The site on this target, a ParB/Sulfiredoxin domain-containing protein from the DPANN group, poses a problem of mixed chemistry. Its helices present aliphatic and aromatic side chains close to acidic and basic ones, so a binder has to cover nonpolar surface while accommodating groups that are costly to take out of water. The binder is an 89-residue minibinder that meets the site mainly with its β-strands. All structures and outcomes here are computed predictions, and none comes from an assay.

Target sequence: MTTLITLEEEKKLLDQLIKYYSNIYPDVEFYVEERTLSKDEIGEIFYTYQGEEIEATADLKIRRISTALTHGYSTPIIVLEKPESKKMILLDGHRRALCAYNFGLSWKAFIIKPNKEINFGIEKNILGKVKDRPFKALKEEQ

Starting binder sequence: GRYRLLFRFEFERDNYRFTVYIYIDEDSDDDVFYASVEVVNVDDPDEVLDVDVDVTVHGFFEQYLIQTDVDVNGVFYRHVELLSASDAQ

Here is the predicted structure of the unmutated complex.
């Protein structure tokens, strides 16, 4: 039996991330916006893996996601939006985002929106560091 | 690179035990982590498993949210562990 991340599992992760960030930033309020992102908006998201890691780990899961799309799979991705720059950083759903971008699809996101600029580290620590480039730049380099 | 064990923790789902090892690369100027996950069927320890691991470390101010996503024989499992520097090895 093959499973993919469900909406309920992703909502649980969202809640855990909000609690985690709220503990670190007690003076910051974190709001969640649920919104469907266009291909162009997904292309502007900054991802947290090396490009090679995405490609190396993605093949089986991308094929599973591609197959699941024909049956209505739509589990949202999770992003953080910086309040001043509006830069979006992907926290979970790299393979879903890559699949949506490659197929030219819109995709729903849970967008975590802090009410104050966050000065440290949220981008630094996901098996290395957040790439200073968006999804669209990854495809252009290939 | 020299790797130092930073965290070790376990969790169980169904009939599997997952042991997670988080290492930090001491030779890097940035926080570079390496993760290893051992998966055992506690009811049949000799079972050969098809395992795909994806560990994400959300570290900030020496507080860490460690997301462990594991596919075992096509079944997905997720565990979230909250750790601090005081929990380090």
């Amino acid at each position: 039996m093959t499973t993919l991340i469900t909406l309920e599992e992703e909502k649980k992760l969202l809640d855990q991330l909000i609690k985690y960030y709220s503990n670190i930033y007690p003076d910051v309020e974190f709001y969640v916006e649920e919104r469907t992102l266009s291909k162009d908006e997904i292309g502007e998201i900054f991802y947290t893996y090396q490009g090679e890691e995405i490609e190396a780990t993605a093949d089986l899961k991308i094929r599973r996601i591609s197959t699941a799309l024909t049956h209505g799979y739509s589990t949202p991705i999770i992003v953080l939006e910086k309040p001043e720059s509006k830069k979006m950083i992907l926290l979970d759903g790299h393979r879903r985002a890559l699949c949506a971008y490659n197929f030219g699809l819109s995709w729903k996101a849970f967008i975590i929106k802090p009410n104050k600029e966050i000065n440290f580290g949220i981008e630094k620590n996901i098996l290395g560091k957040v790439k200073d480039r968006p999804f669209k730049a990854l495809k252009e380099e290939q | 690179g020299r790797y130092r064990l930073l965290f070790r923790f376990e969790f169980e789902r169904d009939n599997y035990r997952f042991t997670v090892y988080i290492y930090i690369d001491e030779d890097s100027d940035d926080d570079v982590f390496y993760a290893s996950v051992e998966v055992v069927n506690v009811d049949d320890p000799d079972e050969v498993l098809d395992v795909d691991v994806d560990v994400t470390v959300h570290g900030f101010f020496e507080q860490y949210l460690i997301q462990t996503d594991v596919d075992v024989n096509g079944v997905f499992y997720r565990h979230v562990e909250l750790l601090s520097a005081s929990d380090a090895q």

Each design makes one or more swaps in the template, meaning the best binder so far, and is compared with it.

## Design 1: L65N

With L65N, the binder is predicted to bind far less tightly. In the template, Leu65 on strand 5 rests against the target's Leu17 and Tyr20, whereas the variant cannot be placed reliably. Asparagine is close to leucine in size but polar, so it probably suits this nonpolar patch poorly. Leu65 stays.

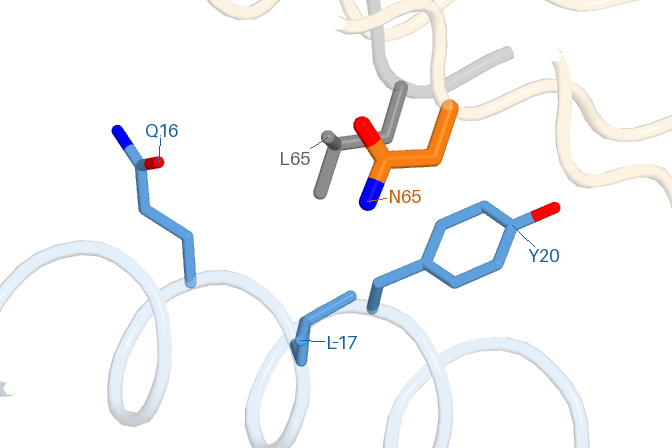
L65N, with the old side chain in gray, the new one in orange, and target residues Gln16, Leu17 and Tyr20 in blue. Throughout, dashed lines are the polar contacts of just the one model drawn; only those that persist from model to model count as bonds in the text.

## Design 2: Q63V

The Q63V swap seems to hurt predicted binding badly. The binder's Gln63, on strand 5, hydrogen-bonds through its backbone to the target's Tyr20. Valine could in principle keep that bond, so the contact does not explain the loss, and the variant gives no dependable complex to inspect. Gln63 is kept.

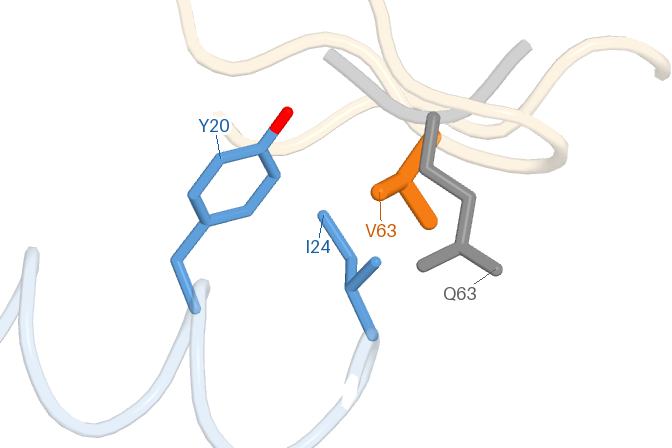
Q63V, laid onto the template's pose, beside target residues Tyr20 and Ile24.

## Design 3: F33T + G74W

With F33T + G74W, binding is expected to fall far below the template's. The binder's Phe33, on strand 3, has no stable target contact, while its loop residue Gly74 makes a backbone-to-backbone hydrogen bond with the target's Thr3. The variant's binding mode is uncertain. Tryptophan may strain or crowd the loop, but the swaps cannot be judged separately here, and neither is kept.

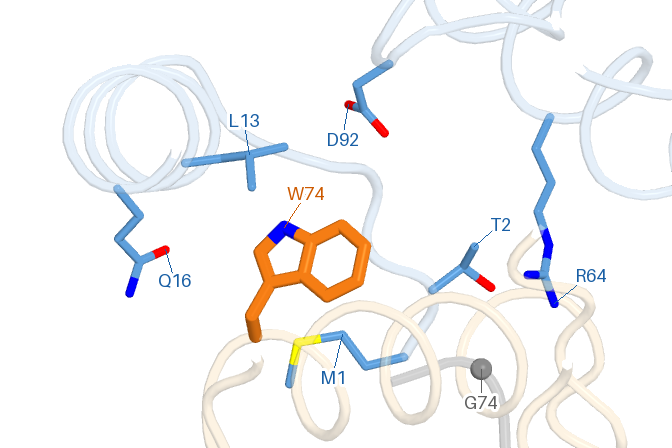
G74W, laid onto the template's pose, with target residues including Met1, Thr2 and Asp92.

## Design 4: F60E

Of the template and the F60E variant, the better predicted binder is the variant. The binder's Phe60, on strand 4, lies against the target's Ile24, Tyr25, Phe120 and Gly121, with a backbone hydrogen bond to Tyr20. Glu60 keeps all of these and adds hydrogen bonds to Tyr25 and the backbone of Gly121. The binder's Phe61 also comes to rest against Tyr25.

This pocket apparently offers hydrogen-bond donors that a carboxylate can satisfy and a phenyl ring cannot. F60E joins the template.

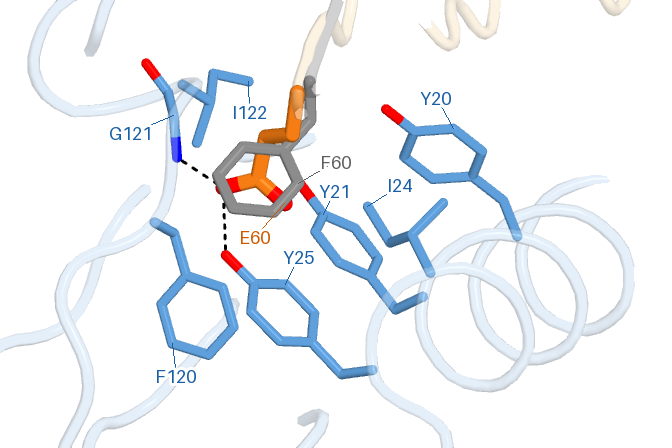
F60E among target residues including Tyr20, Ile24, Tyr25, Phe120 and Gly121.

## Design 5: G74Q

G74Q against the template: a large predicted advantage to the template, which stands. The binder's Gly74 pairs with the backbone of the target's Thr3, but with glutamine no trustworthy complex emerges. Glycine allows backbone angles that other residues resist, and a loop that depends on them would account for both this result and the tryptophan design.

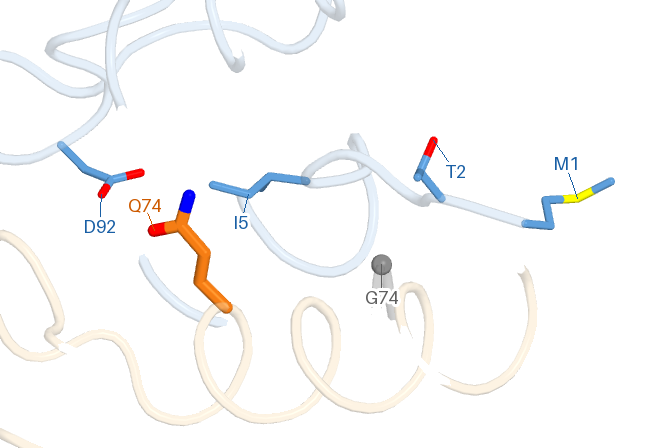
G74Q, laid onto the template's pose, with target residues Met1, Thr2, Ile5 and Asp92.

## Design 6: H58F

With H58F, the binder appears to bind more tightly in the prediction. His58, on its strand 4, sits against the target's Leu17, Tyr20 and Leu91 and makes a backbone hydrogen bond to Tyr20. Phe58 preserves these contacts and also reaches the target's Ile122. A larger ring without polar nitrogens is plausibly a better match for such hydrophobic surroundings. H58F is carried forward with F60E.

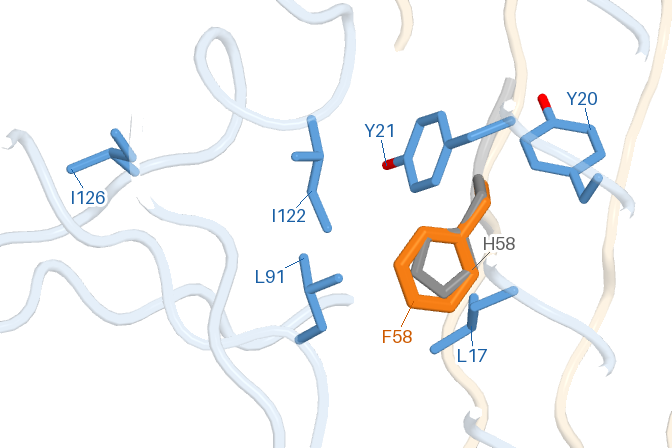
H58F with target residues including Leu17, Tyr20, Leu91 and Ile122.

## Design 7: R78V

The R78V swap seems to do severe harm to computed binding. The binder's Arg78, on strand 6, leans on the target's Ile5 and forms salt bridges with Glu10 and Asp92, despite the target's Arg96 nearby. The variant has no reliable placement. Valine lacks both the reach and the charge to bridge those acids, which is the likely cause. Arg78 stays.

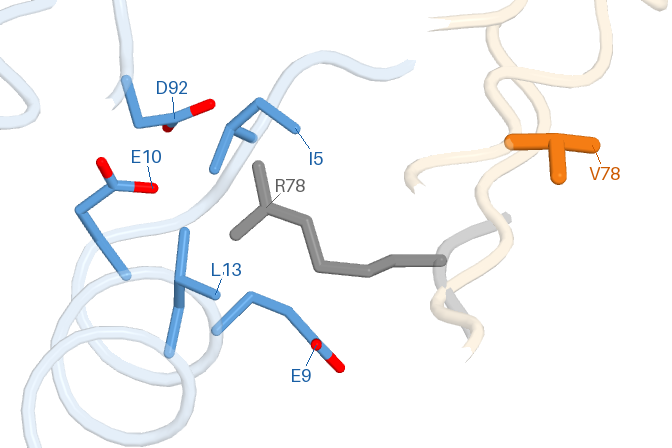
R78V, laid onto the template's pose, with target residues including Ile5, Glu10 and Asp92.

## Design 8: V80S

Once V80S is made, binding is expected to drop steeply. The binder's Val80, on strand 6, fits against the target's Gln16. Ser80 hydrogen-bonds to that residue instead, and the binder's Leu82 gains contact with the target's Tyr20. The new bond must compete with water and probably cannot repay the lost nonpolar packing. Val80 is retained.

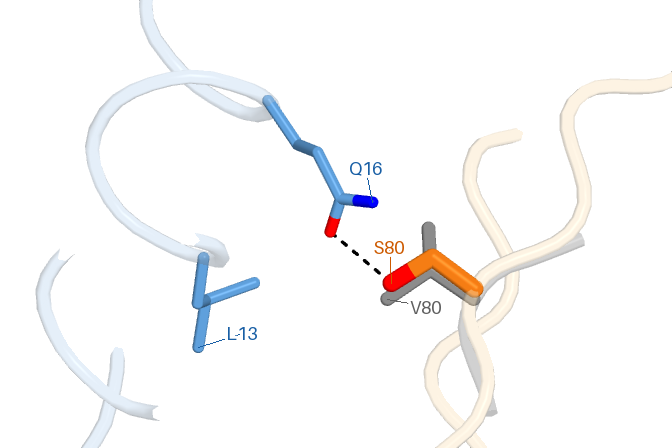
V80S beside target residues Leu13 and Gln16.

## Design 9: F33N

Between the template and the F33N variant, the template is predicted to bind better. The binder's Phe33 now grazes the target's Gly51, while Asn33 holds no lasting contact. Elsewhere, the binder's Glu60 loses its packing against Tyr25 and its hydrogen bonds to Tyr25 and the Gly121 backbone. The ring may therefore act indirectly, by supporting how the sheet sits on the target. Phe33 stays.

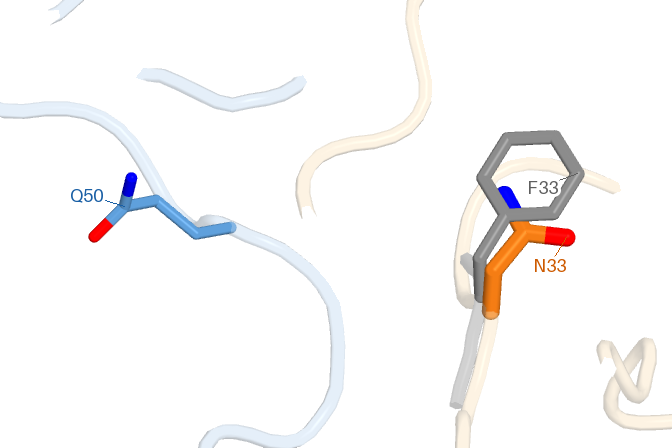
F33N with target residue Gln50.

## Design 10: A35L + D69S

A35L + D69S against the template: the predicted advantage goes to the template. On binder strand 3, Leu35 reaches the target's Gly51, which alanine did not. On strand 5, Asp69 sat near the like-charged target Asp92, and Ser69 makes no stable contact.

The binder's Glu60 also shifts its packing from Gly121 toward Tyr20 and Tyr21, and its Leu65 loses the target's Gln16. An added contact and a removed repulsion both sound favorable, so the local changes do not explain the result. Neither swap can be blamed alone, and both are dropped.

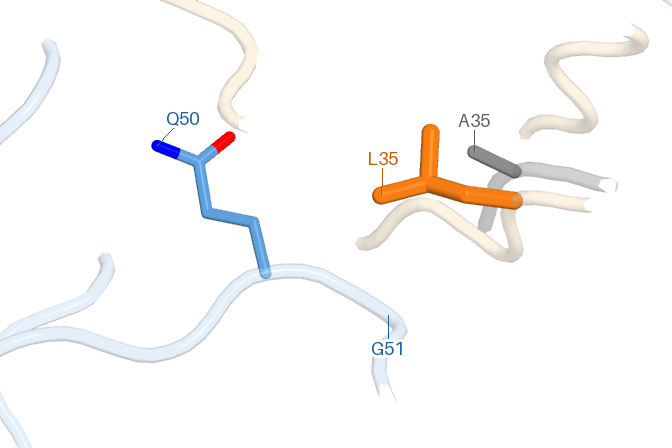
A35L with target residues Gln50 and Gly51.

## Design 11: E60Y

With E60Y, the binder is modelled as binding much less tightly. Its Tyr60 keeps the backbone bond to the target's Tyr20 and lies against Ile24, Tyr25, Gly121 and now Asn119, but the hydrogen bonds to Tyr25 and Gly121 disappear. A new salt bridge from binder Asp30 to target Lys129 does not make up the difference. As with phenylalanine, a ring seems a poor substitute for the carboxylate. Glu60 stays.

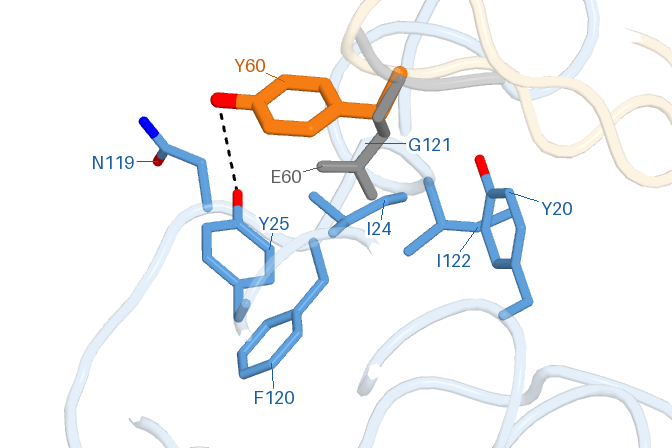
E60Y among target residues including Tyr20, Ile24, Tyr25, Asn119 and Gly121.

## Design 12: V40R + Q63L

The V40R + Q63L pair seems to hurt predicted binding greatly. The binder's Val40, on strand 3, makes no regular target contact, while its Gln63 bonds to the target's Tyr20 and now also rests on Ile24. The variant cannot be positioned with confidence. The result echoes Q63V and may reflect a need for polarity at position 63, although Arg40 could also be responsible. Neither swap is kept.

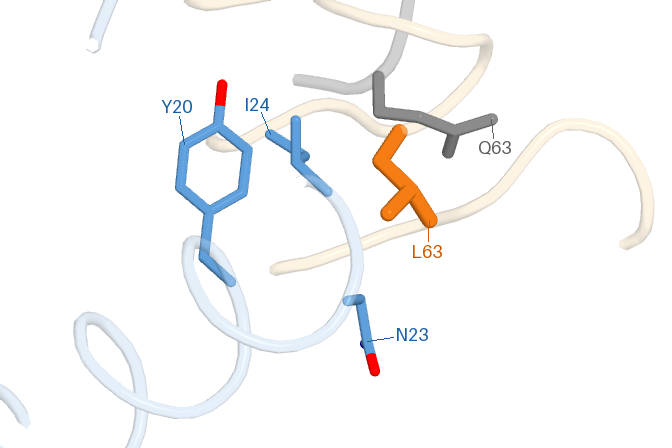
Q63L with target residues Tyr20, Asn23 and Ile24.

## Design 13: V57R

With V57R in place, binding is expected to decrease sharply. The binder's Val57, on strand 4, makes a backbone hydrogen bond to the target's Gln50, which Arg57 gives up. Along the same strand, Phe58 loses its packing with the target's Tyr20 and Ile122, and Glu60 loses its backbone bond to Tyr20, although binder Leu82 picks up that tyrosine. Valine favors β-structure and may hold this strand in position for its neighbors. Val57 stays.

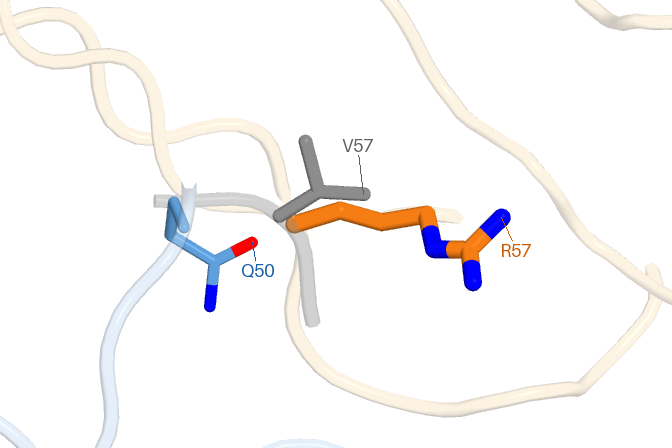
V57R beside target residue Gln50.

## Design 14: F33Y

Of the template and the F33Y variant, neither is clearly the better predicted binder. The faint contact between binder Phe33 and target Gly51 is absent with tyrosine, at no evident cost. Set beside F33N, this suggests that the aromatic ring matters more than the contact. The template keeps Phe33.

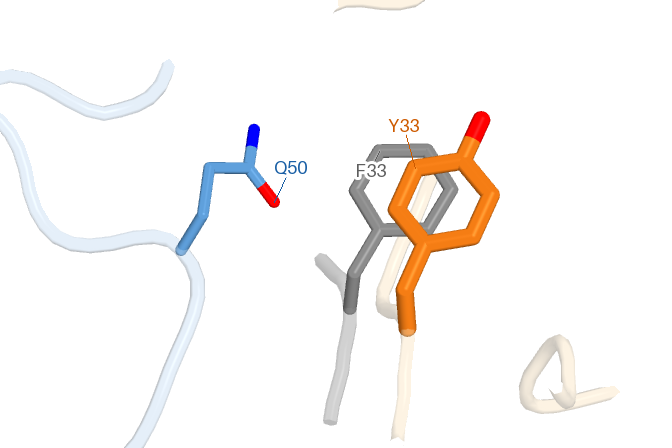
F33Y with target residue Gln50.

## Design 15: R78H

R78H against the template: a wide computed advantage to the template. The binder's Arg78 bridges to the target's Glu10 and Asp92, whereas the histidine variant settles into no convincing complex. Histidine is shorter and mostly uncharged at neutral pH, so this result, like R78V, points to a need for a long, positive side chain. Arg78 remains.

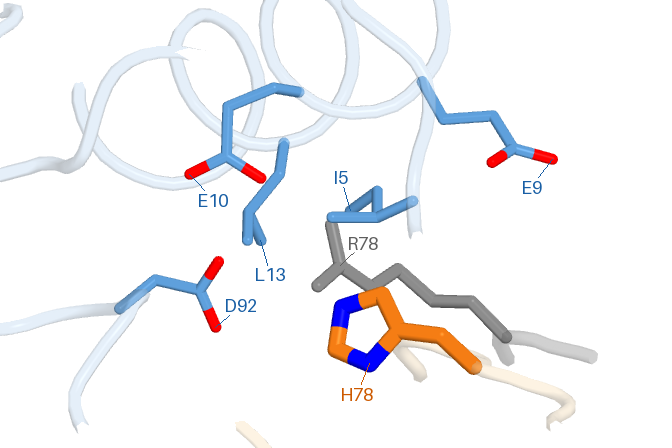
R78H with target residues including Ile5, Glu10 and Asp92.

## Design 16: D69T

With D69T, the binder is predicted to hold the target far less tightly. The swap removes the binder's negative charge beside target Asp92. Thr69 only brushes the target's Ile5, and binder Phe76 gains contact with target Leu4. These changes leave the loss unexplained, but both designs that replace Asp69 fare worse, so it may have a role that its contacts do not show. Asp69 stays.

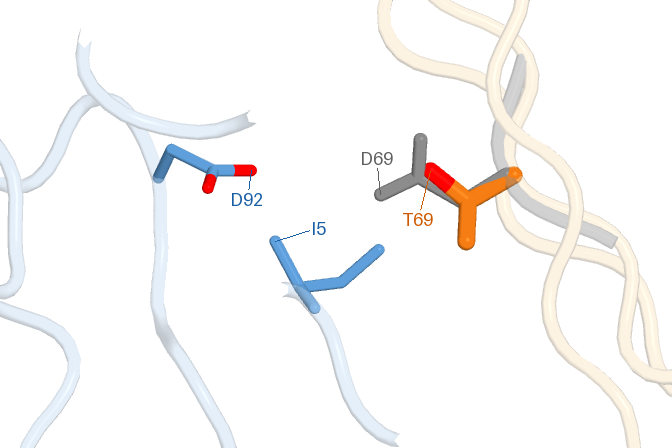
D69T with target residues Ile5 and Asp92.

## Design 17: G59K + Q67N

The G59K + Q67N pair seems to help predicted binding. On binder strand 4, Gly59 lightly contacts the target's Tyr20, and Lys59 extends that light touch to Gly121 and Ile122. On strand 5, Asn67 stays against the target's Leu13 but lacks glutamine's hydrogen bond to Asp92.

The binder's Glu60 gains packing with the target's Tyr20 and Tyr21, while its Leu65 loses Gln16. A small reseating of the sheet could underlie the gain, but neither swap can be credited alone. Both enter the template.

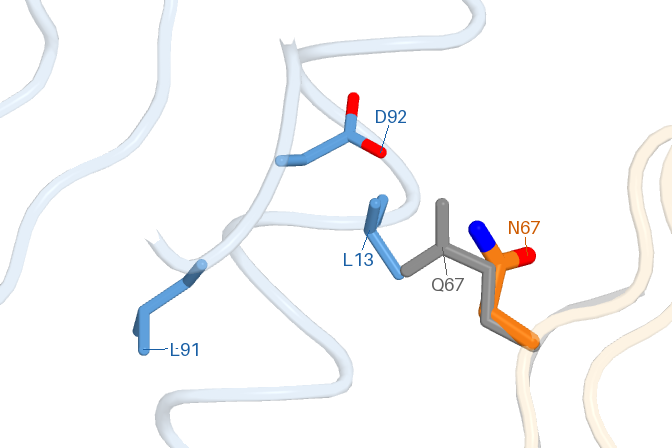
Q67N with target residues Leu13, Leu91 and Asp92.

## Design 18: Q63N

Once Q63N is made, binding is expected to stay about level with the template's. The binder's Asn63 keeps both the backbone bond to the target's Tyr20 and the contact with Ile24. Given the valine and leucine designs, an amide seems to matter more here than exact length. Gln63 is retained.

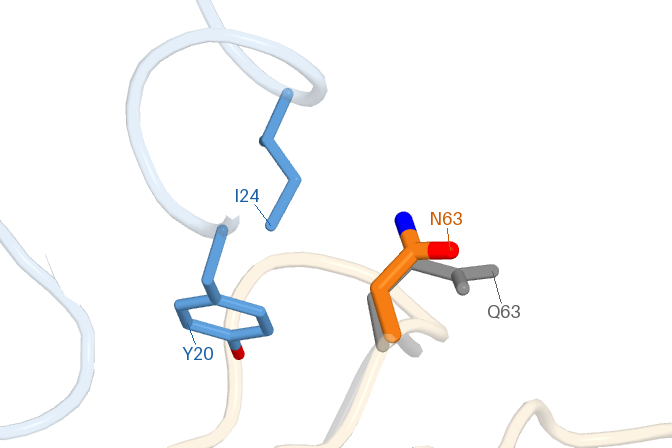
Q63N beside target residues Tyr20 and Ile24.

## What this target wants

The best design overall carries H58F + G59K + F60E + Q67N. It is predicted to bind far better than the start, and its interface is modelled with confidence.

Final binder sequence: GRYRLLFRFEFERDNYRFTVYIYIDEDSDDDVFYASVEVVNVDDPDEVLDVDVDVTVFKEFEQYLINTDVDVNGVFYRHVELLSASDAQ

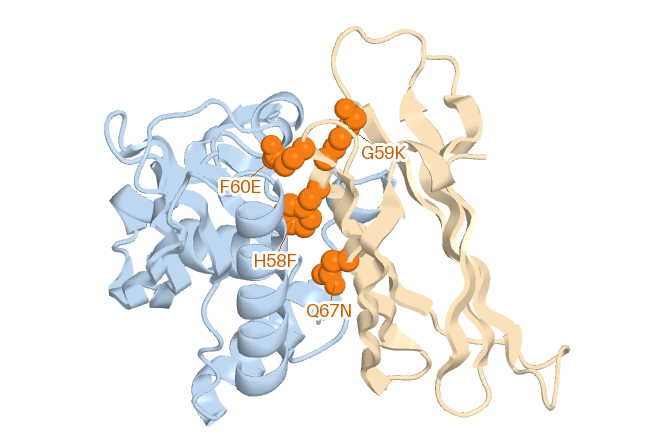
The whole final complex, with the target in pale blue, the binder in pale orange, and side chains that differ from the start as orange spheres.

The predictions favor a nonpolar center, with the binder's Phe58 and Leu65 covering the target's Leu17 and Tyr20, and its Val80 against the target's Gln16. On either side they favor specific polar partners. Glutamate at binder position 60 accepts hydrogen bonds from the target's Tyr25 and the backbone of Gly121 and Ile122, while arginine at 78 bridges to the target's Glu10 and Asp92.

Among the binder's supporting positions, they favor an aromatic ring at 33, valine at 57, an amide at 63, aspartate at 69 and glycine at 74. Lys59 and Asn67 are supported only as a pair.

They weigh against small polar residues at 65 or 80, aromatic rings at 60, shorter neutral residues at 78 and bulk at 74. They also argue for caution where a swap looks free: a residue that meets the target only through its backbone, or that sits beside a like charge, can still be costly to replace.